# Designing a minibinder for an archaeal OB domain

The target was an OB domain-containing protein from Methanomassiliicoccales. Its binding site spanned several strands and the adjoining loops, where aromatic and other nonpolar side chains lay among charged ones.

Target sequence: MNFTIKEAPGIGVEMANVKKIVDLKDREEVTMEVEVVKIFAPREFIRKDGRPGKVRNIMVKDDTGDCRLALWDDDTDLIERLGITVGSRLRCQDCYVKQTDYGTDVGKGKKGSIALI

The starting minibinder, 74 residues long: MVEEFYEKIIRLLGDDLTSEVREFIERKVKEYKGENEEVNVIFNIKFYISRKNKKLSESQKEQLYDLIDEVMNQ

Predicted starting complex, target first:
């Protein structure tokens, strides 16, 4: 088959390798595509060494479940910089997973990126 | 924050919570320590309900998200 029916604009075909929230595994780096359900206000805290910190929690979902996406420090501004609102769809690439018996947390990390799709 | 969340969860879900889930929630509300843990406790409770309780209706899921938003953004 010549894939003739798939006239891909550019080279986007390999971009389909996305995990569902139900398939996320603890301590794994993943790419996921999700919808924003709730955006919480950033919260400030003081680290043990006295330096200020900031965190912002976002609830996101796909057709298999939901999880918490945590943005830290300068990344808390991504919401405004990218124009993210409730209902926005996001591609979270190379983000890290932390899973407990009770739920799944995902963080952007240094290697991760978040983009509107 | 956590005790208000607990009272609202019980009002919202009441009889739809299994005894296992109720006991988990009560334990987490009693054992949490310090303001730094309140947000984590609330999300842990939410995710435990989602995983261990009988499936919530879509309306109940939406109300649960709204409840979390309400207590966290006071």
């Amino acid at each position: 088959m010549n894939f003739t029916i798939k006239e891909a604009p550019g080279i986007g075909v390999e971009m389909a390798n996305v995990k569902k929230i139900v398939d996320l595994k603890d301590r794994e780096e993943v790419t996921m595509e999700v919808e924003v359900v709730k955006i919480f206000a950033p919260r400030e805290f003081i680290r043990k060494d006295g330096r200020p910190g900031k965190v912002r929690n976002i609830m996101v979902k796909d057709d298999t479940g939901d999880c918490r996406l945590a943005l830290w420090d300068d990344d808390t501004d991504l919401i405004e910089r990218l124009g993210i609102t409730v209902g926005s769809r996001l591609r979270c690439q190379d983000c890290y997973v932390k899973q407990t018996d009770y739920g799944t947390d995902v963080g952007k990390g240094k290697k991760g990126s978040i983009a509107l799709i | 924050m956590v005790e208000e969340f607990y009272e609202k969860i019980i009002r919202l879900l009441g009889d739809d919570l299994t005894s296992e889930v109720r006991e988990f929630i009560e334990r987490k509300v009693k054992e949490y320590k310090g303001e730094n843990e309140e947000v984590n406790v609330i999300f842990n409770i939410k995710f435990y309900i989602s995983r261990k309780n009988k499936k919530l209706s879509e309306s109940q899921k939406e109300q649960l998200y709204d409840l979390i938003d309400e207590v966290m953004n006071q």

All structures and outcomes here were computed, so they are plausible predictions that no measurement has confirmed.

In the starting model, binder helix 3 placed F43 against target F40, N57, M59 and R68, and F47 against a neighbouring patch running from M59 to Y102. From binder helix 4, Y65 rested on target V37, K38 and M59, while two aspartates paired with K38. Helix 2 reached target Y102. Each variant was built on the best design so far, the baseline, and compared with it.

1. V39D, F47W and Y65W together were predicted to weaken binding. The variant could not be placed reliably on the target, so its contacts were unknown. The tryptophans may have been too bulky for the sites of binder F47 and Y65, though the new charge at position 39 could also have contributed.

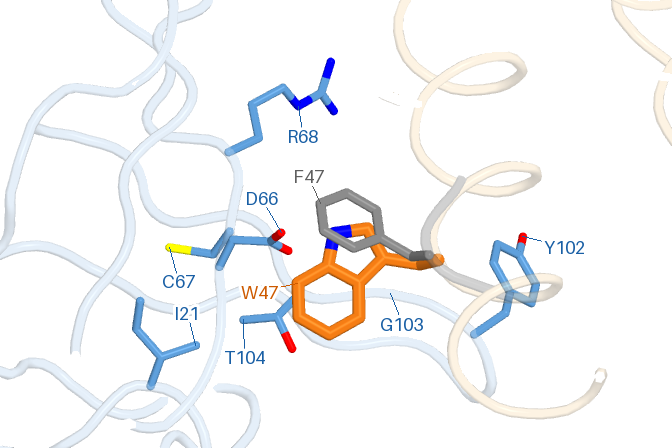
F47W near target C67, R68 and Y102, with the old side chain in gray, the new one in orange and target residues in blue. Each close-up shows one of several predicted models, with close polar atoms joined by dashes; the description keeps to bonds found in a majority of the models.

2. With F24W, F43E and Y65K, predicted affinity decreased, and no dependable binding arrangement emerged. Binder F43 and Y65 had both covered target M59. Replacing those rings with charged side chains probably suited that nonpolar surface poorly.

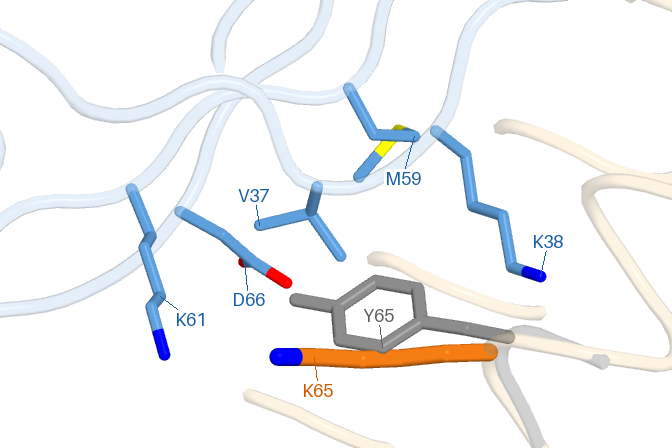
Y65K, overlaid on the earlier design's pose, near target V37, K38, M59 and D66.

3. The combination of F47L, R51I, D69S and M72F ranked worse, with its position on the target uncertain. It removed the ring at binder position 47, the arginine that hydrogen-bonded to the backbone of target D101, and a charge paired with target K38. Any of these losses could have mattered.

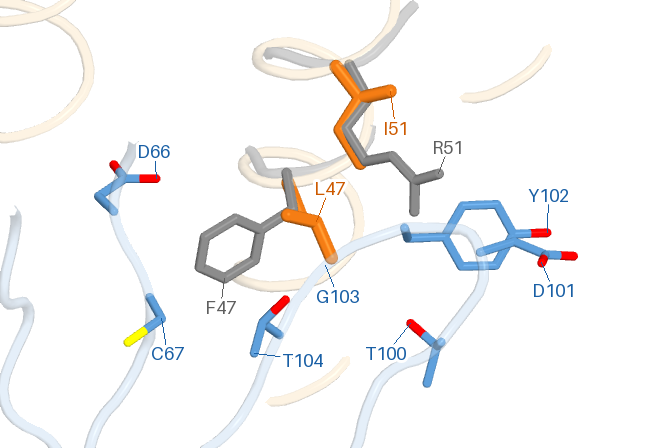
F47L and R51I, overlaid on the earlier design's pose, near target D66, D101 and Y102.

4. Computed binding went down with F43Y, F47L and Y65L. All three original rings had touched target M59, and the model found no convincing fit for their replacements. Leucine keeps the nonpolar character but may have lacked the broad, flat face needed here.

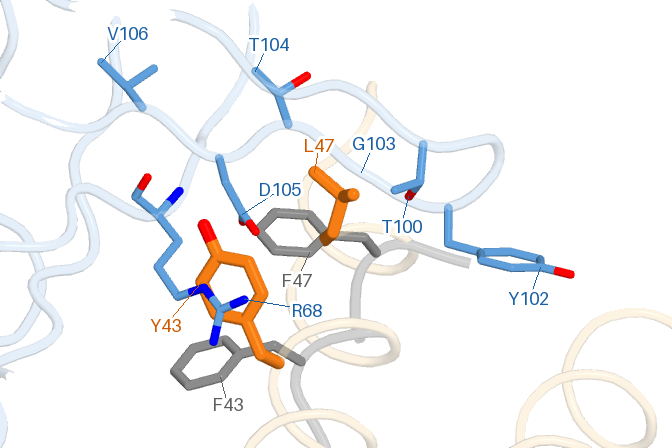
F47L and F43Y, overlaid on the earlier design's pose, near target R68, Y102 and T104.

5. F24Y and K46F left predicted affinity about the same. On helix 2, binder Y24 lay against target Y102 as phenylalanine had. On helix 3, position 46 traded a salt bridge with target D66 for nonpolar contact with target M59. Binder Y65 also lost its hydrogen bond to target D66, while binder M72 reached target R43, so gains and losses may have cancelled.

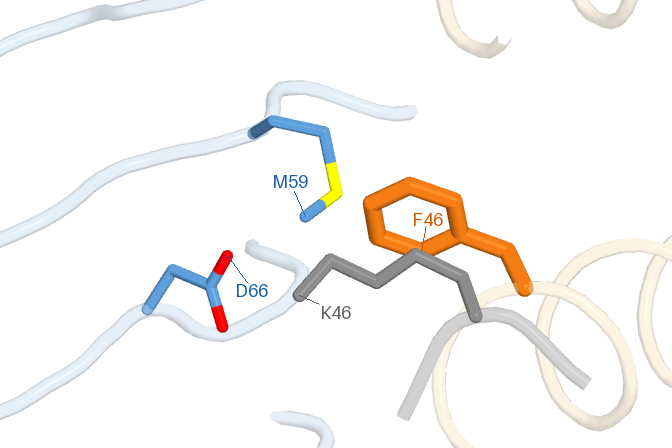
K46F beside target M59 and D66.

6. R11K, F47Y, L56V and D69E made little difference to computed binding. Binder Y47 stayed against target Y102 and G103, exchanging its other packing for hydrogen bonds to the backbone of target R68 and T104. Binder E69 preserved the salt bridge with target K38, and positions 11 and 56 made no lasting contact. The starting design remained the baseline.

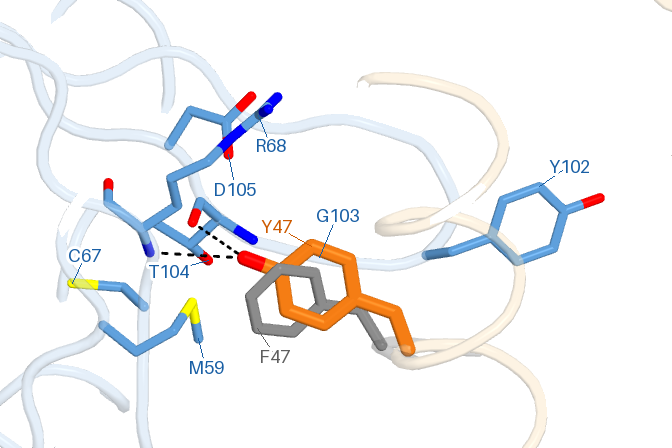
F47Y among target R68, Y102, G103 and T104.

7. F24Y, N36E, I49L and N73S were predicted to strengthen binding, and all four entered the baseline. The contacts did not readily explain why. Binder Y24 only grazed target D101 and Y102, and the other three new residues had no consistent partner. Elsewhere, binder K52 gained contact with target Y102, while binder F47 lost contact with target R68.

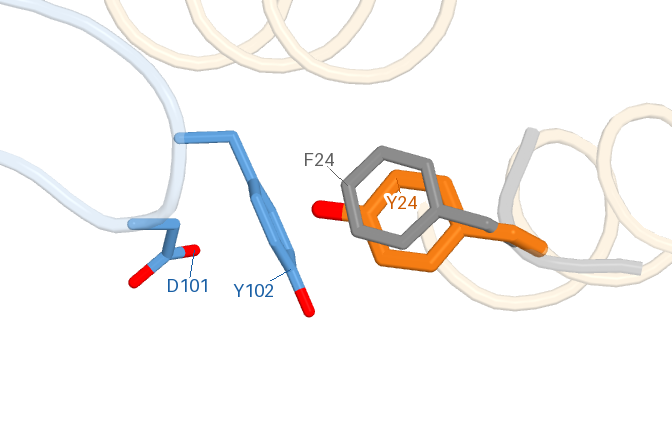
F24Y beside target D101 and Y102.

8. Predicted affinity increased with V39I and L67A, and both were kept. On helix 3, binder I39 lay against target R43 as valine had, perhaps covering more of the arginine's hydrocarbon stem. Position 67 stayed off the interface. Binder M1 gained contact with target R43, and binder E35 with target F45 and the I46 backbone, although some contacts with target D66 and F40 disappeared. Neither mutation could be credited alone.

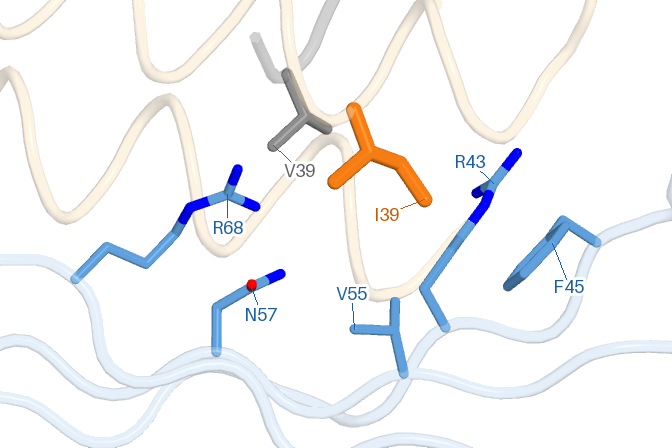
V39I near target R43, F45 and V55.

9. The variant carrying Y6K, K46F and K52V ranked better and became the baseline. Binder F46 gave up the salt bridge with target D66 and only brushed target M59, while binder V52 settled against target Y102. Position 6 had no stable contact. Extra nonpolar surface on helix 3 may have helped, but K46F had brought no net gain alongside F24Y in variant 5.

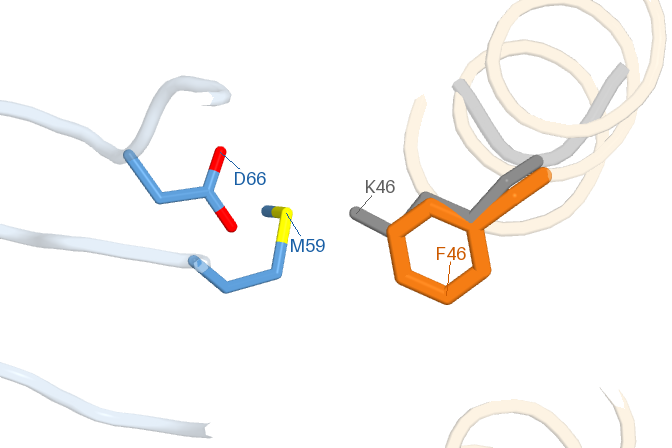
K46F with target M59 and D66.

10. Y24E, R51E and D66Q lowered predicted affinity and were discarded. In the baseline, binder R51 formed a salt bridge with target D66 and hydrogen-bonded to the backbone there and at Y102. Glutamate did neither and may have been repelled by the target aspartate. Binder Q66 lost the salt bridge with target K38, and binder E24 hardly reached target Y102, so the cost may have been shared.

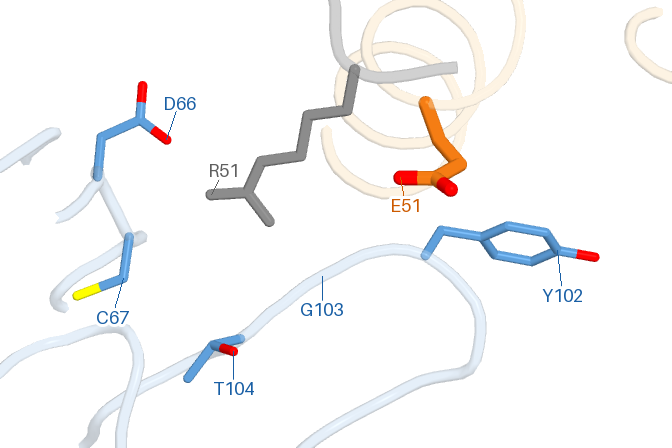
R51E near target D66, C67 and Y102.

11. With Y32P and M72L, computed binding went up, and both were carried forward. On helix 4, binder M72 had leaned on target R43. Leucine instead packed against target F40 and made a backbone hydrogen bond with R43. Binder E35 gained a salt bridge to that arginine, while two hydrogen bonds elsewhere were lost. Binder P32 made no regular target contact, though proline might have stiffened its loop.

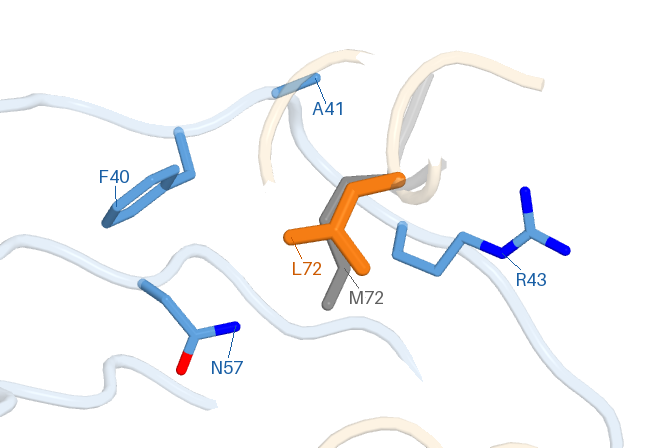
M72L near target F40, A41 and R43.

12. Predicted affinity was much lower with Y24G and D69Q. Binder Q69 retained contact with target F40 and the A41 backbone, but the neutral amide lost both the packing and the salt bridge with target K38. Binder G24 no longer reached target Y102, and glycine may also have destabilized helix 2.

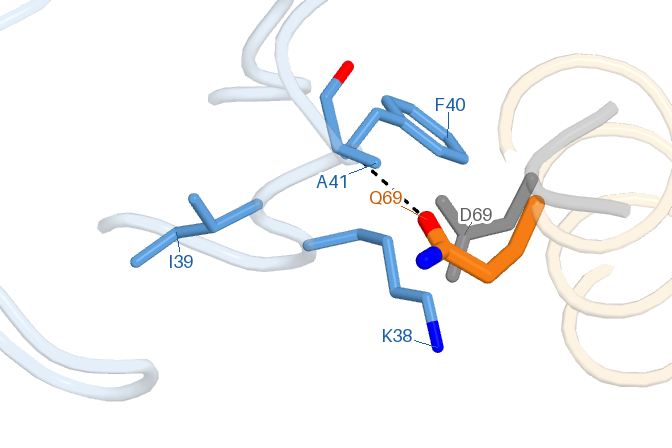
D69Q beside target K38, F40 and A41.

13. F47E, D69Y and Q74E were predicted to weaken binding greatly. Binder E47 lost the ring's contacts with target M59, C67 and R68 and put a negative charge near target D105, a likely source of repulsion. Binder Y69 kept only its contact with target F40, and the terminal E74 lost a backbone hydrogen bond with target R43.

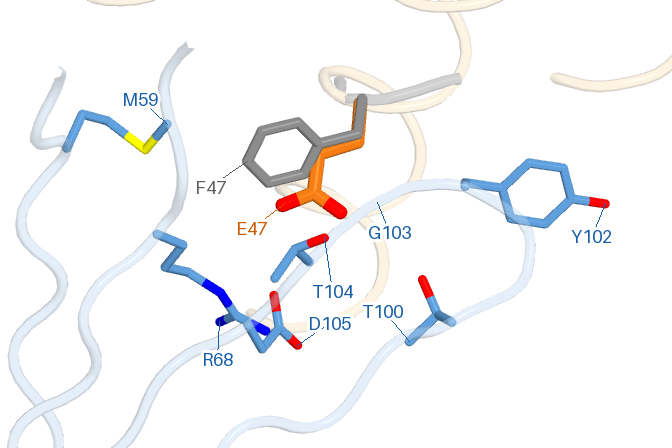
F47E among target M59, R68, Y102 and D105.

14. E37D, F46V and Y65W ranked worse than the baseline. Binder D37 gained a salt bridge with target K48, and binder W65 touched the same target residues as tyrosine. However, the shorter V46 could not hold contact with target M59, and binder K61 lost its salt bridge with target D66. These losses may have outweighed the new pairing.

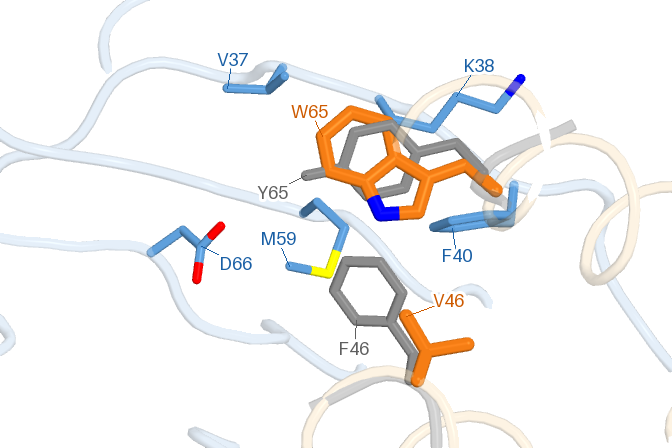
Y65W and F46V near target V37, K38, F40 and M59.

15. Computed binding went down sharply with F47I and Q74E. Of the broad target patch under binder F47, isoleucine retained only G103, suggesting that hydrophobicity could not substitute for the ring's shape. Binder E74 again lost the hydrogen bond with target R43, and two salt bridges from helix 4 disappeared, so position 47 may not have been the only cause.

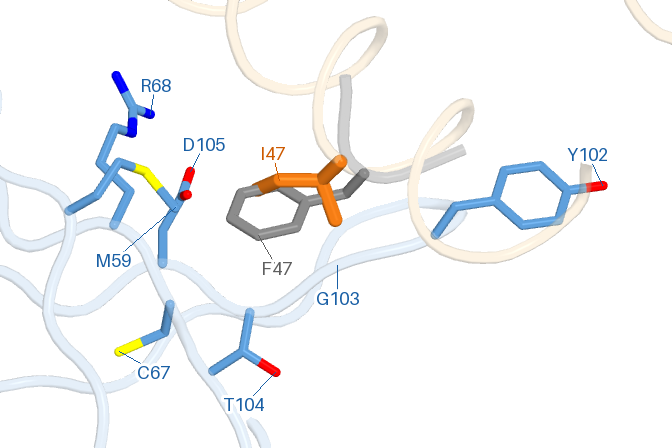
F47I among target M59, C67, R68 and G103.

16. For N44Q, F47K and D69E, predicted affinity was far lower. Binder Q44 lost a hydrogen bond to target T100, and binder K47 held on to only target Y102 and G103. Unlike in variant 6, binder E69 failed to pair with target K38, which suggested that the longer acid's fit depended on its surroundings.

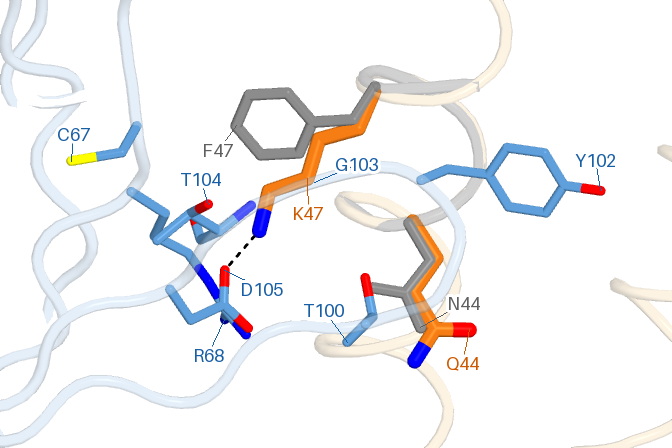
F47K and N44Q near target R68, T100 and Y102.

17. K28A and I68L produced a large decrease in predicted affinity. Alanine removed the salt bridge from binder helix 2 to target D101. Binder L68 still touched target F40, but other binder residues lost contacts with target R43, D66 and V37. Either the missing charge or leucine's different branching may have shifted the interface.

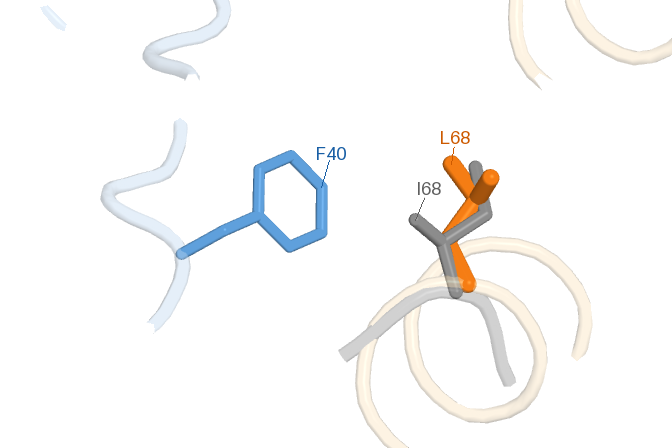
I68L beside target F40.

18. F43V with D69G ranked far worse, leaving the baseline unchanged. No trustworthy arrangement of the complex was found. Both original residues had packed against target F40, so shrinking them probably stripped cover from that ring, besides removing a salt bridge with target K38.

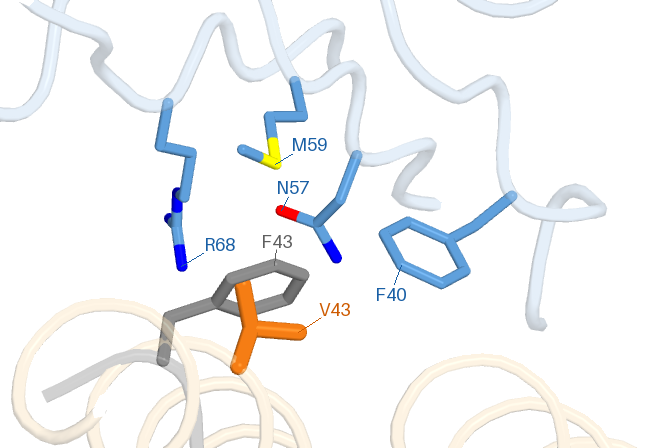
F43V among target F40, N57, M59 and R68.

The best design was variant 11, whose predicted affinity was far higher than that of the start and whose interface was modelled with confidence. It carried Y6K, F24Y, Y32P, N36E, V39I, K46F, I49L, K52V, L67A, M72L and N73S.

Final sequence: MVEEFKEKIIRLLGDDLTSEVREYIERKVKEPKGEEEEINVIFNIFFYLSRVNKKLSESQKEQLYDAIDEVLSQ

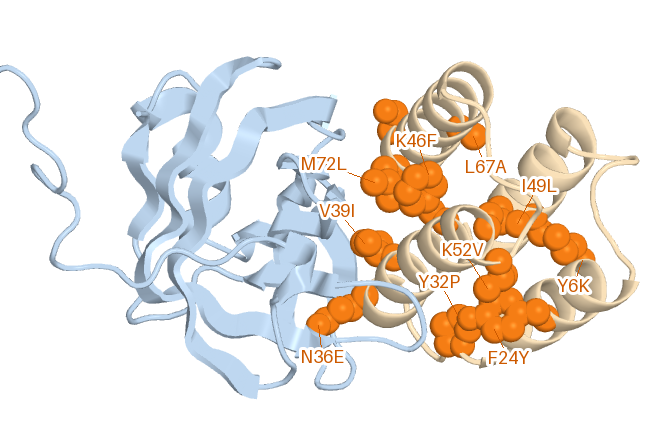
The final complex, with the target in pale blue, the binder in pale orange and side chains that differ from the start as orange spheres.

The predictions favored a binder that covers target F40, M59 and Y102 with aromatic and nonpolar side chains, mainly from helices 3 and 4. Binder F43, F47 and Y65 formed the centre, supported by F46, I68 and L72, with Y24 and Y48 against target Y102 and I39 against target R43. Position 47 appeared to want a six-membered ring, since tyrosine was the only replacement seen in a variant that held its rank.

Around that centre, the predictions favored complementary polar groups: aspartates at binder positions 66 and 69 facing target K38, binder K28 facing target D101, binder E35 facing target R43, and binder N44 and R51 hydrogen-bonding to target T100 and the Y102 backbone. They disfavored shrinking or charging the central rings, enlarging them to tryptophan, neutralizing the partners of target K38, and placing acids near target D66 or D105. Because every variant combined mutations, these preferences for individual positions remain inferences.